# Antibody side chains at the surface of a copper chaperone

The target was a copper chaperone from Candidatus Kryptonia, or possibly one domain of it.

Target sequence: MNKLTLTVEGMTCHHCEMTIEKAVKQLKNVVSAKADHMNKTLEIIYTGELKIDDVKQKVEEVGYKVLV

Starting antibody Fv, numbered sequentially along each chain: VH: QVQLKQSGPGLVQPSQSLSITCTVSGFSLTEHSVHWVRQSPGKGLEWLGVIYTLGRANYNTPFTSRLSINKDNSKSQVFFKMNSLQSNDTAIYYCARGAQPGTRSFDYWGQGTLVTVSA VL: DILLTQSPVILSVSPGERVSFSCRASQSVYNHLHWYQQRTNGSPRLLIKYASTLVDGIPSRFSGSGSGTDFTLSINSVESEDIADYYCQQGSGLPLTFGAGTKLELK

Here is the predicted structure of the unmutated complex.
Amino acid sequence: MNKLTLTVEGMTCHHCEMTIEKAVKQLKNVVSAKADHMNKTLEIIYTGELKIDDVKQKVEEVGYKVLV
Amino acid sequence: QVQLKQSGPGLVQPSQSLSITCTVSGFSLTEHSVHWVRQSPGKGLEWLGVIYTLGRANYNTPFTSRLSINKDNSKSQVFFKMNSLQSNDTAIYYCARGAQPGTRSFDYWGQGTLVTVSA
Amino acid sequence: DILLTQSPVILSVSPGERVSFSCRASQSVYNHLHWYQQRTNGSPRLLIKYASTLVDGIPSRFSGSGSGTDFTLSINSVESEDIADYYCQQGSGLPLTFGAGTKLELK
């Protein structure tokens, strides 16, 4: 199991967290996703390969931005 | 200064195609998404689609078969193409910059392009 | 699709009066509700984002309130430059949708 932690701008509440988590879970190889609007973090547990650009794209599609 | 400038007005015959170029300045297409919205007497303001910073587009469902949005980041241009126009496609078409962070709102708009589809 | 219902269709007020615009959503949009002004022959102009956050450069006489399904835009003392159409827009779900607008006119 691999772990990736990213910074995400624009989360203001628990609904924002749930929206991002649901979107990221649609990606291949993602086991779990946990967003935290207080710390501005997105933690992804995954297997195999996960491309950061695919995560960035999914997060943008639901109205948020990943910072590196 | 952030600006979105659209190509000029168009008269389009039924069943023909519409092409609009939105040229942006004051920001990069790698930093902001660009949305397309039209305004008509019959349907008011109607969201048509978006092109995201990484180049993927998403379209409002009724338009998926006939709308294409593309961009050239180096030229700061977004290209809107819609096929098979009918009279009820007569509207003012806008490109608009997606605001950031974390909103799906439109903080800067182009001047609009009036498109008339003859009867 | 999320339907936004704006009321009334037309507001007629005297200069200096307080005015309020209503927007109701067919399902919760949380705080993802935004307000625009459109003057005659102009493009929409973003006034309020996230229900209540005033956009930089917008006069402080504008304010927004609400969450969930029921939202209000207010002008606490109407000026002649405020003659325009006003639209709400939701950002909670695709497709993004707009209300039909409320026209503000002076008596």
């Amino acid at each position: 199991m691999n772990k990736l932690t990213l910074t995400v701008e624009g989360m203001t509440c628990h609904h924002c967290e749930m929206t991002i988590e649901k979107a990221v879970k649609q990606l291949k190889n993602v086991v779990s996703a946990k967003a935290d609007h207080m710390n501005k973090t997105l933690e992804i547990i995954y297997t195999g390969e996960l491309k950061i650009d695919d995560v960035k794209q999914k997060v943008e599609e639901v109205g948020y931005k990943v910072l590196v | 200064q952030v600006q979105l400038k659209q190509s000029g007005p168009g008269l389009v015959q039924p069943s023909q195609s519409l092409s609009i170029t939105c040229t942006v300045s004051g920001f990069s297409l790698t930093e902001h998404s660009v949305h397309w919205v039209r305004q008509s007497p019959g349907k008011g303001l109607e969201w048509l689609g978006v092109i995201y910073t990484l180049g993927r587009a998403n379209y409002n469902t009724p338009f998926t078969s006939r709308l294409s949005i593309n961009k050239d980041n180096s030229k700061s241009q977004v290209f809107f193409k819609m096929n098979s126009l009918q009279s009820n496609d007569t509207a003012i078409y806008y490109c608009a910059r997606g605001a950031q962070p974390g909103t799906r709102s439109f903080d800067y708009w182009g001047q609009g392009t009036l498109v008339t589809v003859s009867a | 699709d999320i339907l936004l219902t704006q009321s009334p269709v037309i507001l007629s007020v005297s200069p200096g009066e307080r005015v309020s615009f209503s927007c109701r959503a067919s399902q919760s949009v949380y705080n993802h509700l935004h307000w625009y002004q459109q003057r005659t022959n102009g493009s929409p102009r973003l006034l309020i984002k996230y229900a209540s956050t005033l956009v930089d450069g917008i006069p402080s006489r504008f304010s927004g309130s609400g969450s969930g399904t029921d939202f209000t835009l207010s002008i606490n003392s109407v000026e002649s430059e405020d003659i325009a159409d006003y639209y709400c827009q939701q950002g909670s779900g695709l497709p993004l949708t707009f209300g039909a607008g409320t026209k503000l006119e002076l008596k």

All complexes described here were modeled, and every binding outcome is a prediction rather than a measurement.

## CDR-H2 and the target's acidic helix

Trial 1 changed heavy-chain arginine 56 to glutamate. The arginine lay against target Gln57 and Glu61 and formed a salt bridge with the latter. The calculation strongly disfavored the mutation, and the starting sequence remained the working design. No reliable binding pose emerged, but reversing the charge probably replaced attraction with repulsion.

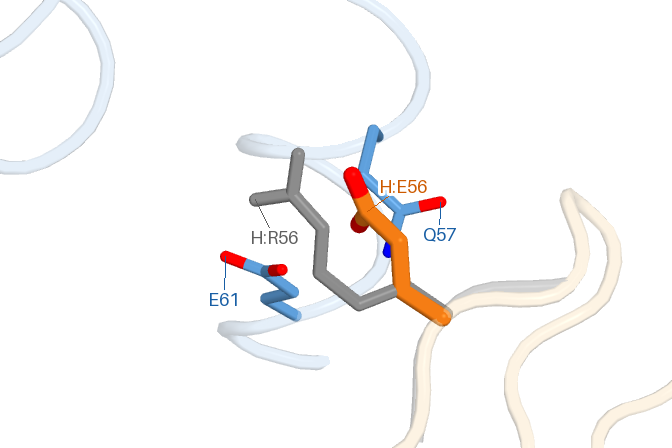
Heavy-chain arginine 56 to glutamate, overlaid on the earlier pose near target Gln57 and Glu61, with the old side chain gray, the new one orange and target residues blue. In every panel, a dashed line is a polar contact in that particular model; the text follows the consensus of the predictions, so the two can differ.

Trial 2 combined heavy-chain tyrosine 52 to glycine with heavy-chain arginine 56 to lysine. Tyr52 rested on target Glu60 and Glu61, alongside the Arg56 salt bridge. This pair was heavily disfavored, and its placement was uncertain. Lysine kept the positive charge while glycine removed a whole ring, so lost packing was a plausible cause, although the two effects could not be separated.

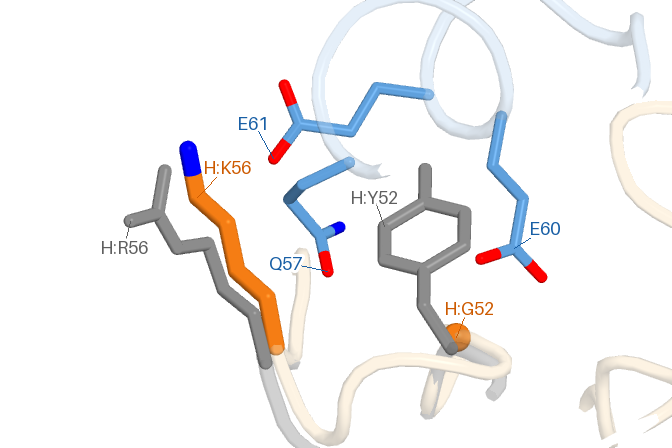
Heavy-chain tyrosine 52 to glycine and arginine 56 to lysine, overlaid on the earlier pose near target Gln57, Glu60 and Glu61.

Trial 3 made three mutations: heavy-chain tyrosine 52 to histidine, heavy-chain glycine 102 to phenylalanine and light-chain tyrosine 30 to glutamine. Tyr52 covered the two target glutamates, Gly102 made a backbone-to-backbone hydrogen bond with target Gly63, and Tyr30 leaned on target His15. The calculation came out strongly against the combination and gave no dependable pose. Phenylalanine may have crowded the close backbone approach, or either tyrosine may have been missed.

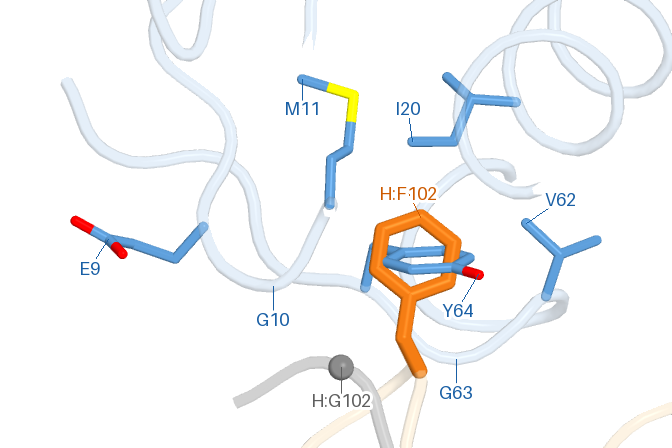
Heavy-chain glycine 102 to phenylalanine, overlaid on the earlier pose near target Gly10, Val62, Gly63 and Tyr64.

In trial 4, the only mutation was heavy-chain tyrosine 52 to lysine, replacing the ring that lay over target Glu60 and Glu61. It was sharply disfavored. The complex could not be modeled with confidence, but the result suggested that a complementary charge was no substitute for a broad, rigid packing surface.

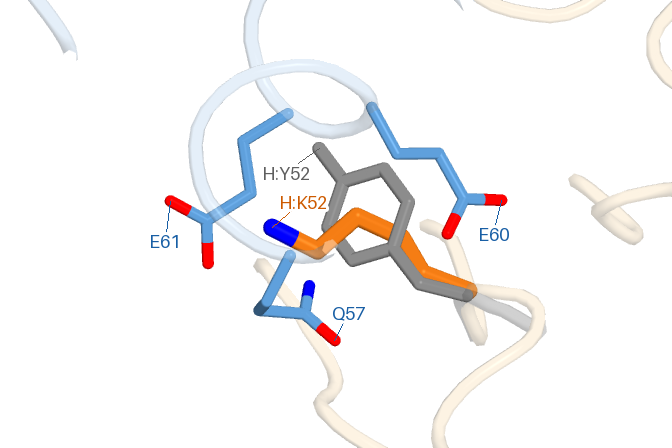
Heavy-chain lysine in place of tyrosine 52, overlaid on the earlier pose beside target Gln57, Glu60 and Glu61.

Trial 5 paired heavy-chain tyrosine 52 to arginine, at the same glutamate contact, with light-chain histidine 32 to serine. His32 only grazed target His15, Cys16 and Tyr64. Again the variant was strongly disfavored and had no trustworthy pose. This agreed with a need for tyrosine at position 52, though the serine may have contributed.

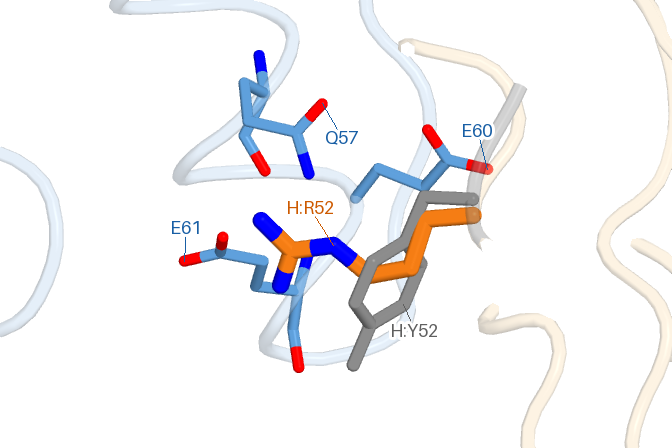
Heavy-chain tyrosine 52 to arginine, overlaid on the earlier pose near target Gln57, Glu60 and Glu61.

## CDR-H3 and the surface around target Gly63

Trial 6 changed heavy-chain leucine 54 to glycine and heavy-chain arginine 104 to leucine. Leu54 touched target Asp53 and Gln57, while Arg104 hydrogen-bonded to the backbone of target Glu61 and lay across Val62 and Gly63. The calculation disfavored the pair by a wide margin. With the pose unresolved, reduced packing at either site was only a possible explanation.

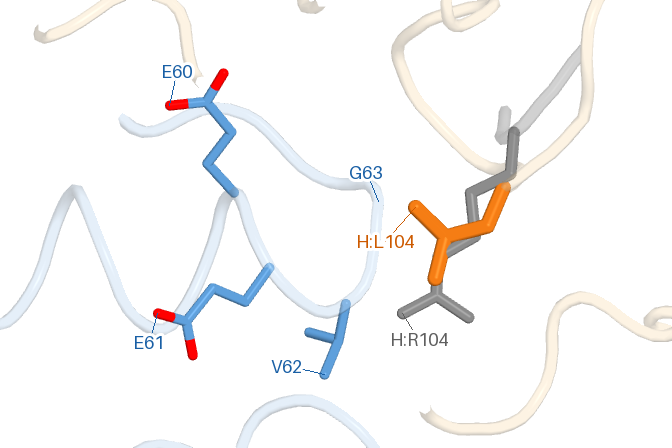
Heavy-chain arginine 104 to leucine, with target Glu60, Glu61, Val62 and Gly63.

Trial 7 introduced heavy-chain threonine 103 to lysine, light-chain tyrosine 30 to glycine and light-chain leucine 94 to serine. The Thr103 backbone hydrogen-bonded to that of target Gly63, Tyr30 met target His15, and Leu94 had no persistent contact. The set was heavily disfavored, leaving no clear binding geometry. A disturbed CDR-H3 loop or the loss of the ring against His15 could have been responsible.

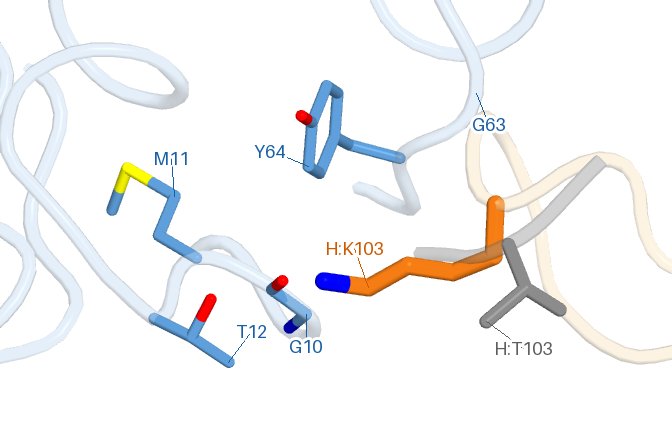
Heavy-chain threonine 103 to lysine, overlaid on the earlier pose near target Gly10, Thr12, Gly63 and Tyr64.

Trial 8 joined heavy-chain arginine 104 to tryptophan with light-chain histidine 32 to glutamate. The arginine spanned target Glu61 to Gly63, and the histidine lightly brushed target His15, Cys16 and Tyr64. These mutations were strongly disfavored, and no convincing pose was found. The indole may have been too bulky, or the new negative charge poorly placed.

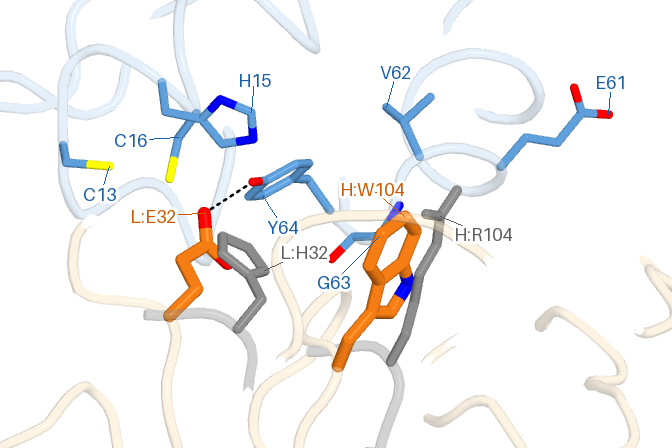
Heavy-chain arginine 104 to tryptophan and light-chain histidine 32 to glutamate, with target His15, Cys16, Val62, Gly63 and Tyr64.

Trial 9 made three heavy-chain mutations: serine 33 to histidine, proline 101 to tyrosine and arginine 104 to leucine. Ser33 just reached target Glu60, Pro101 sat against target Glu9 and Gly10, and Arg104 covered target Val62 and Gly63. The calculation weighed heavily against this variant too. Its pose was uncertain, but removing proline could have loosened the loop, and the added rings may have lacked room.

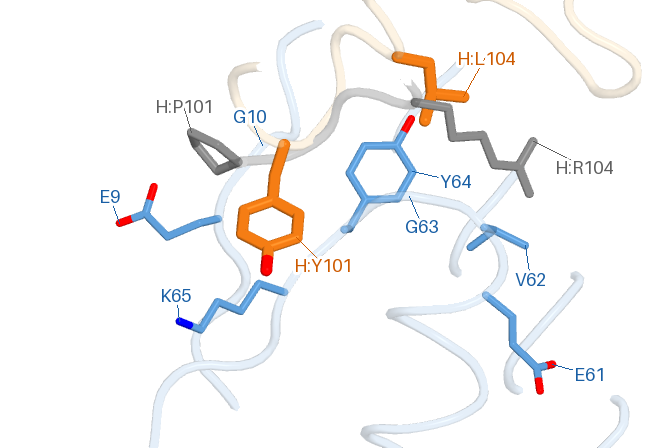
Heavy-chain proline 101 to tyrosine and arginine 104 to leucine, with target Glu9, Gly10, Val62 and Gly63.

## Individual positions in the heavy-chain loops

Trial 10 changed heavy-chain leucine 54 to arginine, where the leucine touched target Asp53 and Gln57. The mutation was disfavored, though less severely than the earlier ones. Arg54 formed a salt bridge with target Asp53 but also pressed against the positively charged target Lys56. Repulsion from that neighbor probably helped cancel the benefit of the bridge.

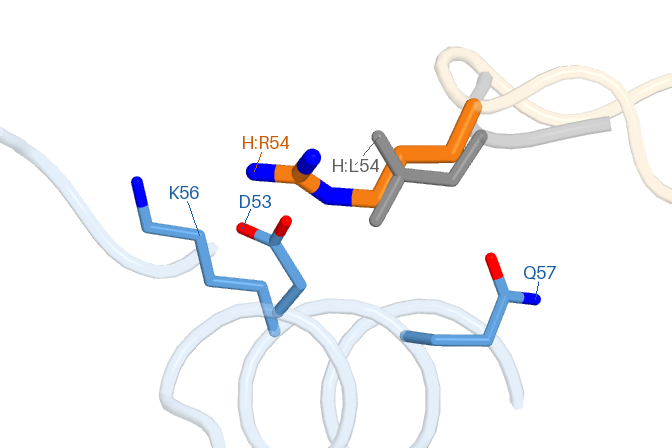
Heavy-chain leucine 54 to arginine, with target Asp53, Lys56 and Gln57.

Trial 11 tested heavy-chain threonine 103 to tyrosine, at a residue that bonded to target Gly63 through its backbone. The calculation strongly disfavored it and could not settle on a pose. Although tyrosine has the same backbone groups, a small, branched side chain may have been needed to keep them in position.

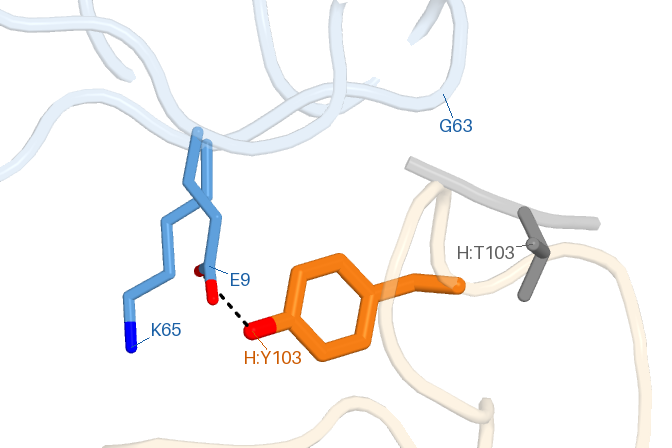
Heavy-chain threonine 103 to tyrosine, with target Glu9, Gly63 and Lys65.

Trial 12 returned to the ring over target Glu60 and Glu61, changing heavy-chain tyrosine 52 to methionine. This was disfavored by a large margin, again without a reliable pose. A flexible hydrophobic chain apparently could not replace the tyrosine any more than a charged one could.

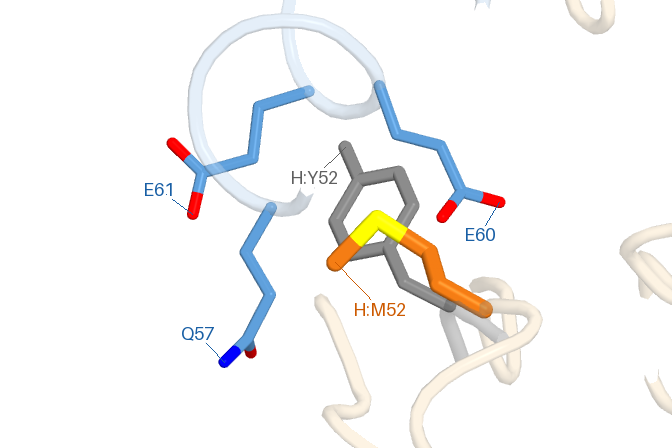
Heavy-chain tyrosine 52 to methionine, with target Gln57, Glu60 and Glu61.

## The edges of the interface

Trial 13 changed light-chain tyrosine 50 to histidine in CDR-L2, where the tyrosine made only a glancing contact with target Gly10. The calculation favored the mutation, and the variant became the working design. His50 had no lasting target contact, but heavy-chain Pro101 gained one with target Tyr64. The smaller ring may have let CDR-H3 settle more closely, an indirect benefit.

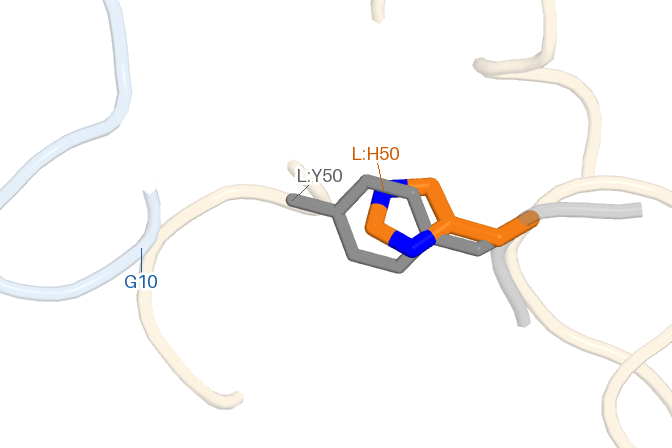
Light-chain tyrosine 50 to histidine, with target Gly10.

Trial 14 added heavy-chain serine 33 to threonine and light-chain tyrosine 30 to phenylalanine. The serine scarcely met target Glu60, while the tyrosine rested on target His15. The pair was favored, and both were carried forward. Thr33 now packed against Glu60, Phe30 kept the His15 contact, and heavy-chain Tyr52 extended its reach to target Gln57. Threonine's extra methyl group may have filled a small gap, and the tyrosine hydroxyl seemed dispensable, but neither mutation was tested alone.

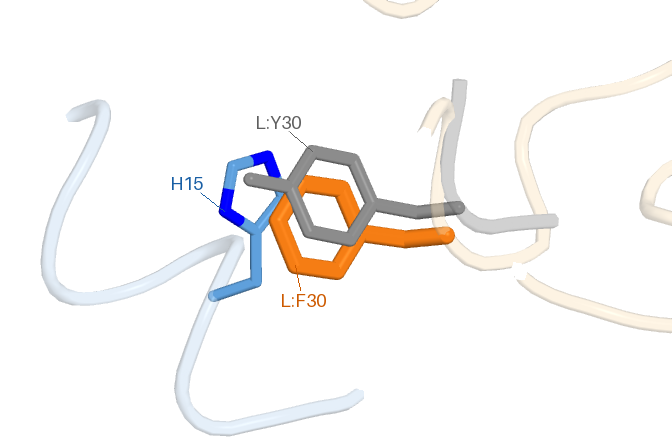
Light-chain tyrosine 30 to phenylalanine, with target His15.

## The heavy-chain face from target Asp53 to Gly63

Trial 15 made three heavy-chain mutations: asparagine 58 to serine, glycine 98 to isoleucine and arginine 104 to phenylalanine. Neither Asn58 nor Gly98 consistently touched the target, whereas Arg104 hydrogen-bonded to the target Glu61 backbone and covered Val62 and Gly63. The calculation favored the combination, and all three entered the working design.

Phe104 gave up the hydrogen bond but kept the packing, while Ser58 and Ile98 remained without steady contacts. Elsewhere in the heavy chain, Leu54 gained contact with target Lys56, and Arg56 formed a salt bridge with target Asp54. A flat ring may have suited the Val62–Gly63 surface, and isoleucine may have stiffened the loop. Because the earlier leucine and tryptophan variants at 104 carried different accompanying mutations, phenylalanine could not be credited alone.

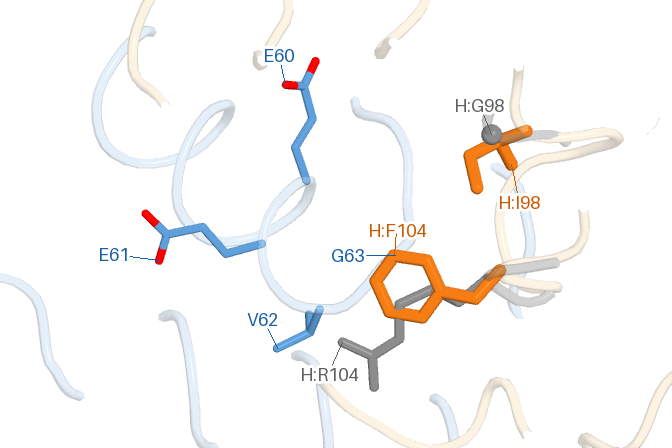
Heavy-chain arginine 104 to phenylalanine and glycine 98 to isoleucine, with target Glu60, Glu61, Val62 and Gly63.

Trial 16 changed heavy-chain tyrosine 52 to histidine on its own. By then the tyrosine touched target Gln57, Glu60 and Glu61. The mutation was strongly disfavored and was not kept. His52 retained the glutamate contacts but no longer reached Gln57. Three other heavy-chain interactions also disappeared: the Glu31 backbone hydrogen bond to target Lys65, Leu54 packing against target Asp53, and the Arg56 bridge to target Asp54. The larger tyrosine ring probably helped seat the surrounding loops.

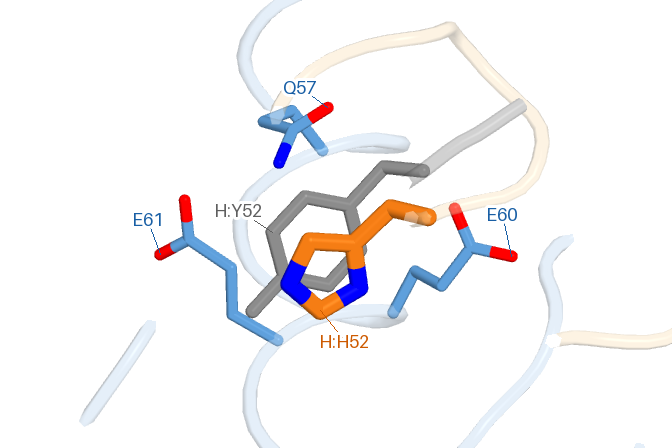
Heavy-chain tyrosine 52 to histidine, with target Gln57, Glu60 and Glu61.

## What the target wants from a binder

The best design overall came from trial 15. It carried heavy-chain Thr33, Ser58, Ile98 and Phe104, together with light-chain Phe30 and His50. The calculation favored it far above the starting antibody and modeled its interface with confidence.

Final sequence: VH: QVQLKQSGPGLVQPSQSLSITCTVSGFSLTEHTVHWVRQSPGKGLEWLGVIYTLGRASYNTPFTSRLSINKDNSKSQVFFKMNSLQSNDTAIYYCARIAQPGTFSFDYWGQGTLVTVSA VL: DILLTQSPVILSVSPGERVSFSCRASQSVFNHLHWYQQRTNGSPRLLIKHASTLVDGIPSRFSGSGSGTDFTLSINSVESEDIADYYCQQGSGLPLTFGAGTKLELK

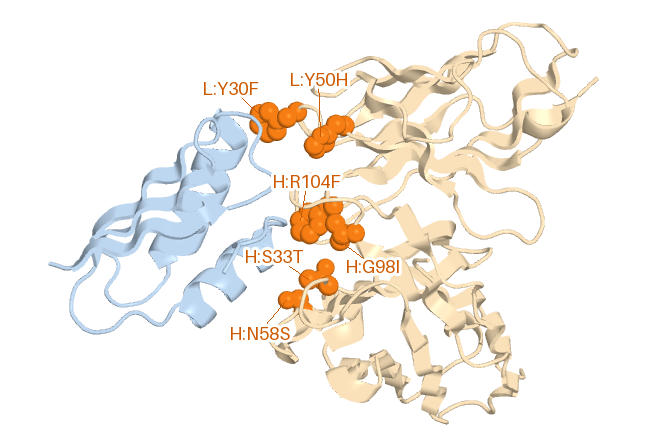
The final complex, with the target pale blue, the antibody pale orange and side chains that differ from the start shown as orange spheres.

Along the target's acidic helix, the predictions favored a heavy chain that combined close packing with one well-placed positive charge. Tyr52 covered target Gln57, Glu60 and Glu61, and no replacement tried there was tolerated. Thr33 and Thr53 both met target Glu60, with Thr53 supplying hydrogen bonds. Uncharged Leu54 suited the mixed charges of target Asp53 and Lys56, while Arg56 paired with target Asp54 in the final model.

Around target Gly63, the predictions favored keeping heavy-chain Pro101, Gly102 and Thr103 intact. Proline packed against target Glu9, Tyr64 and Lys65, and glycine bonded backbone to backbone with Gly63. The best design also placed heavy-chain Phe104 over target Val62 and Gly63, heavy-chain Glu31 in a salt bridge with target Lys65, and light-chain Phe30 against target His15. At light-chain position 50, histidine was preferred to tyrosine.

The predictions argued against replacing heavy-chain Tyr52, putting a negative charge at heavy-chain position 56, placing arginine beside target Lys56, or adding bulk at heavy-chain position 103. The favored designs kept these central features and adjusted the side chains around them.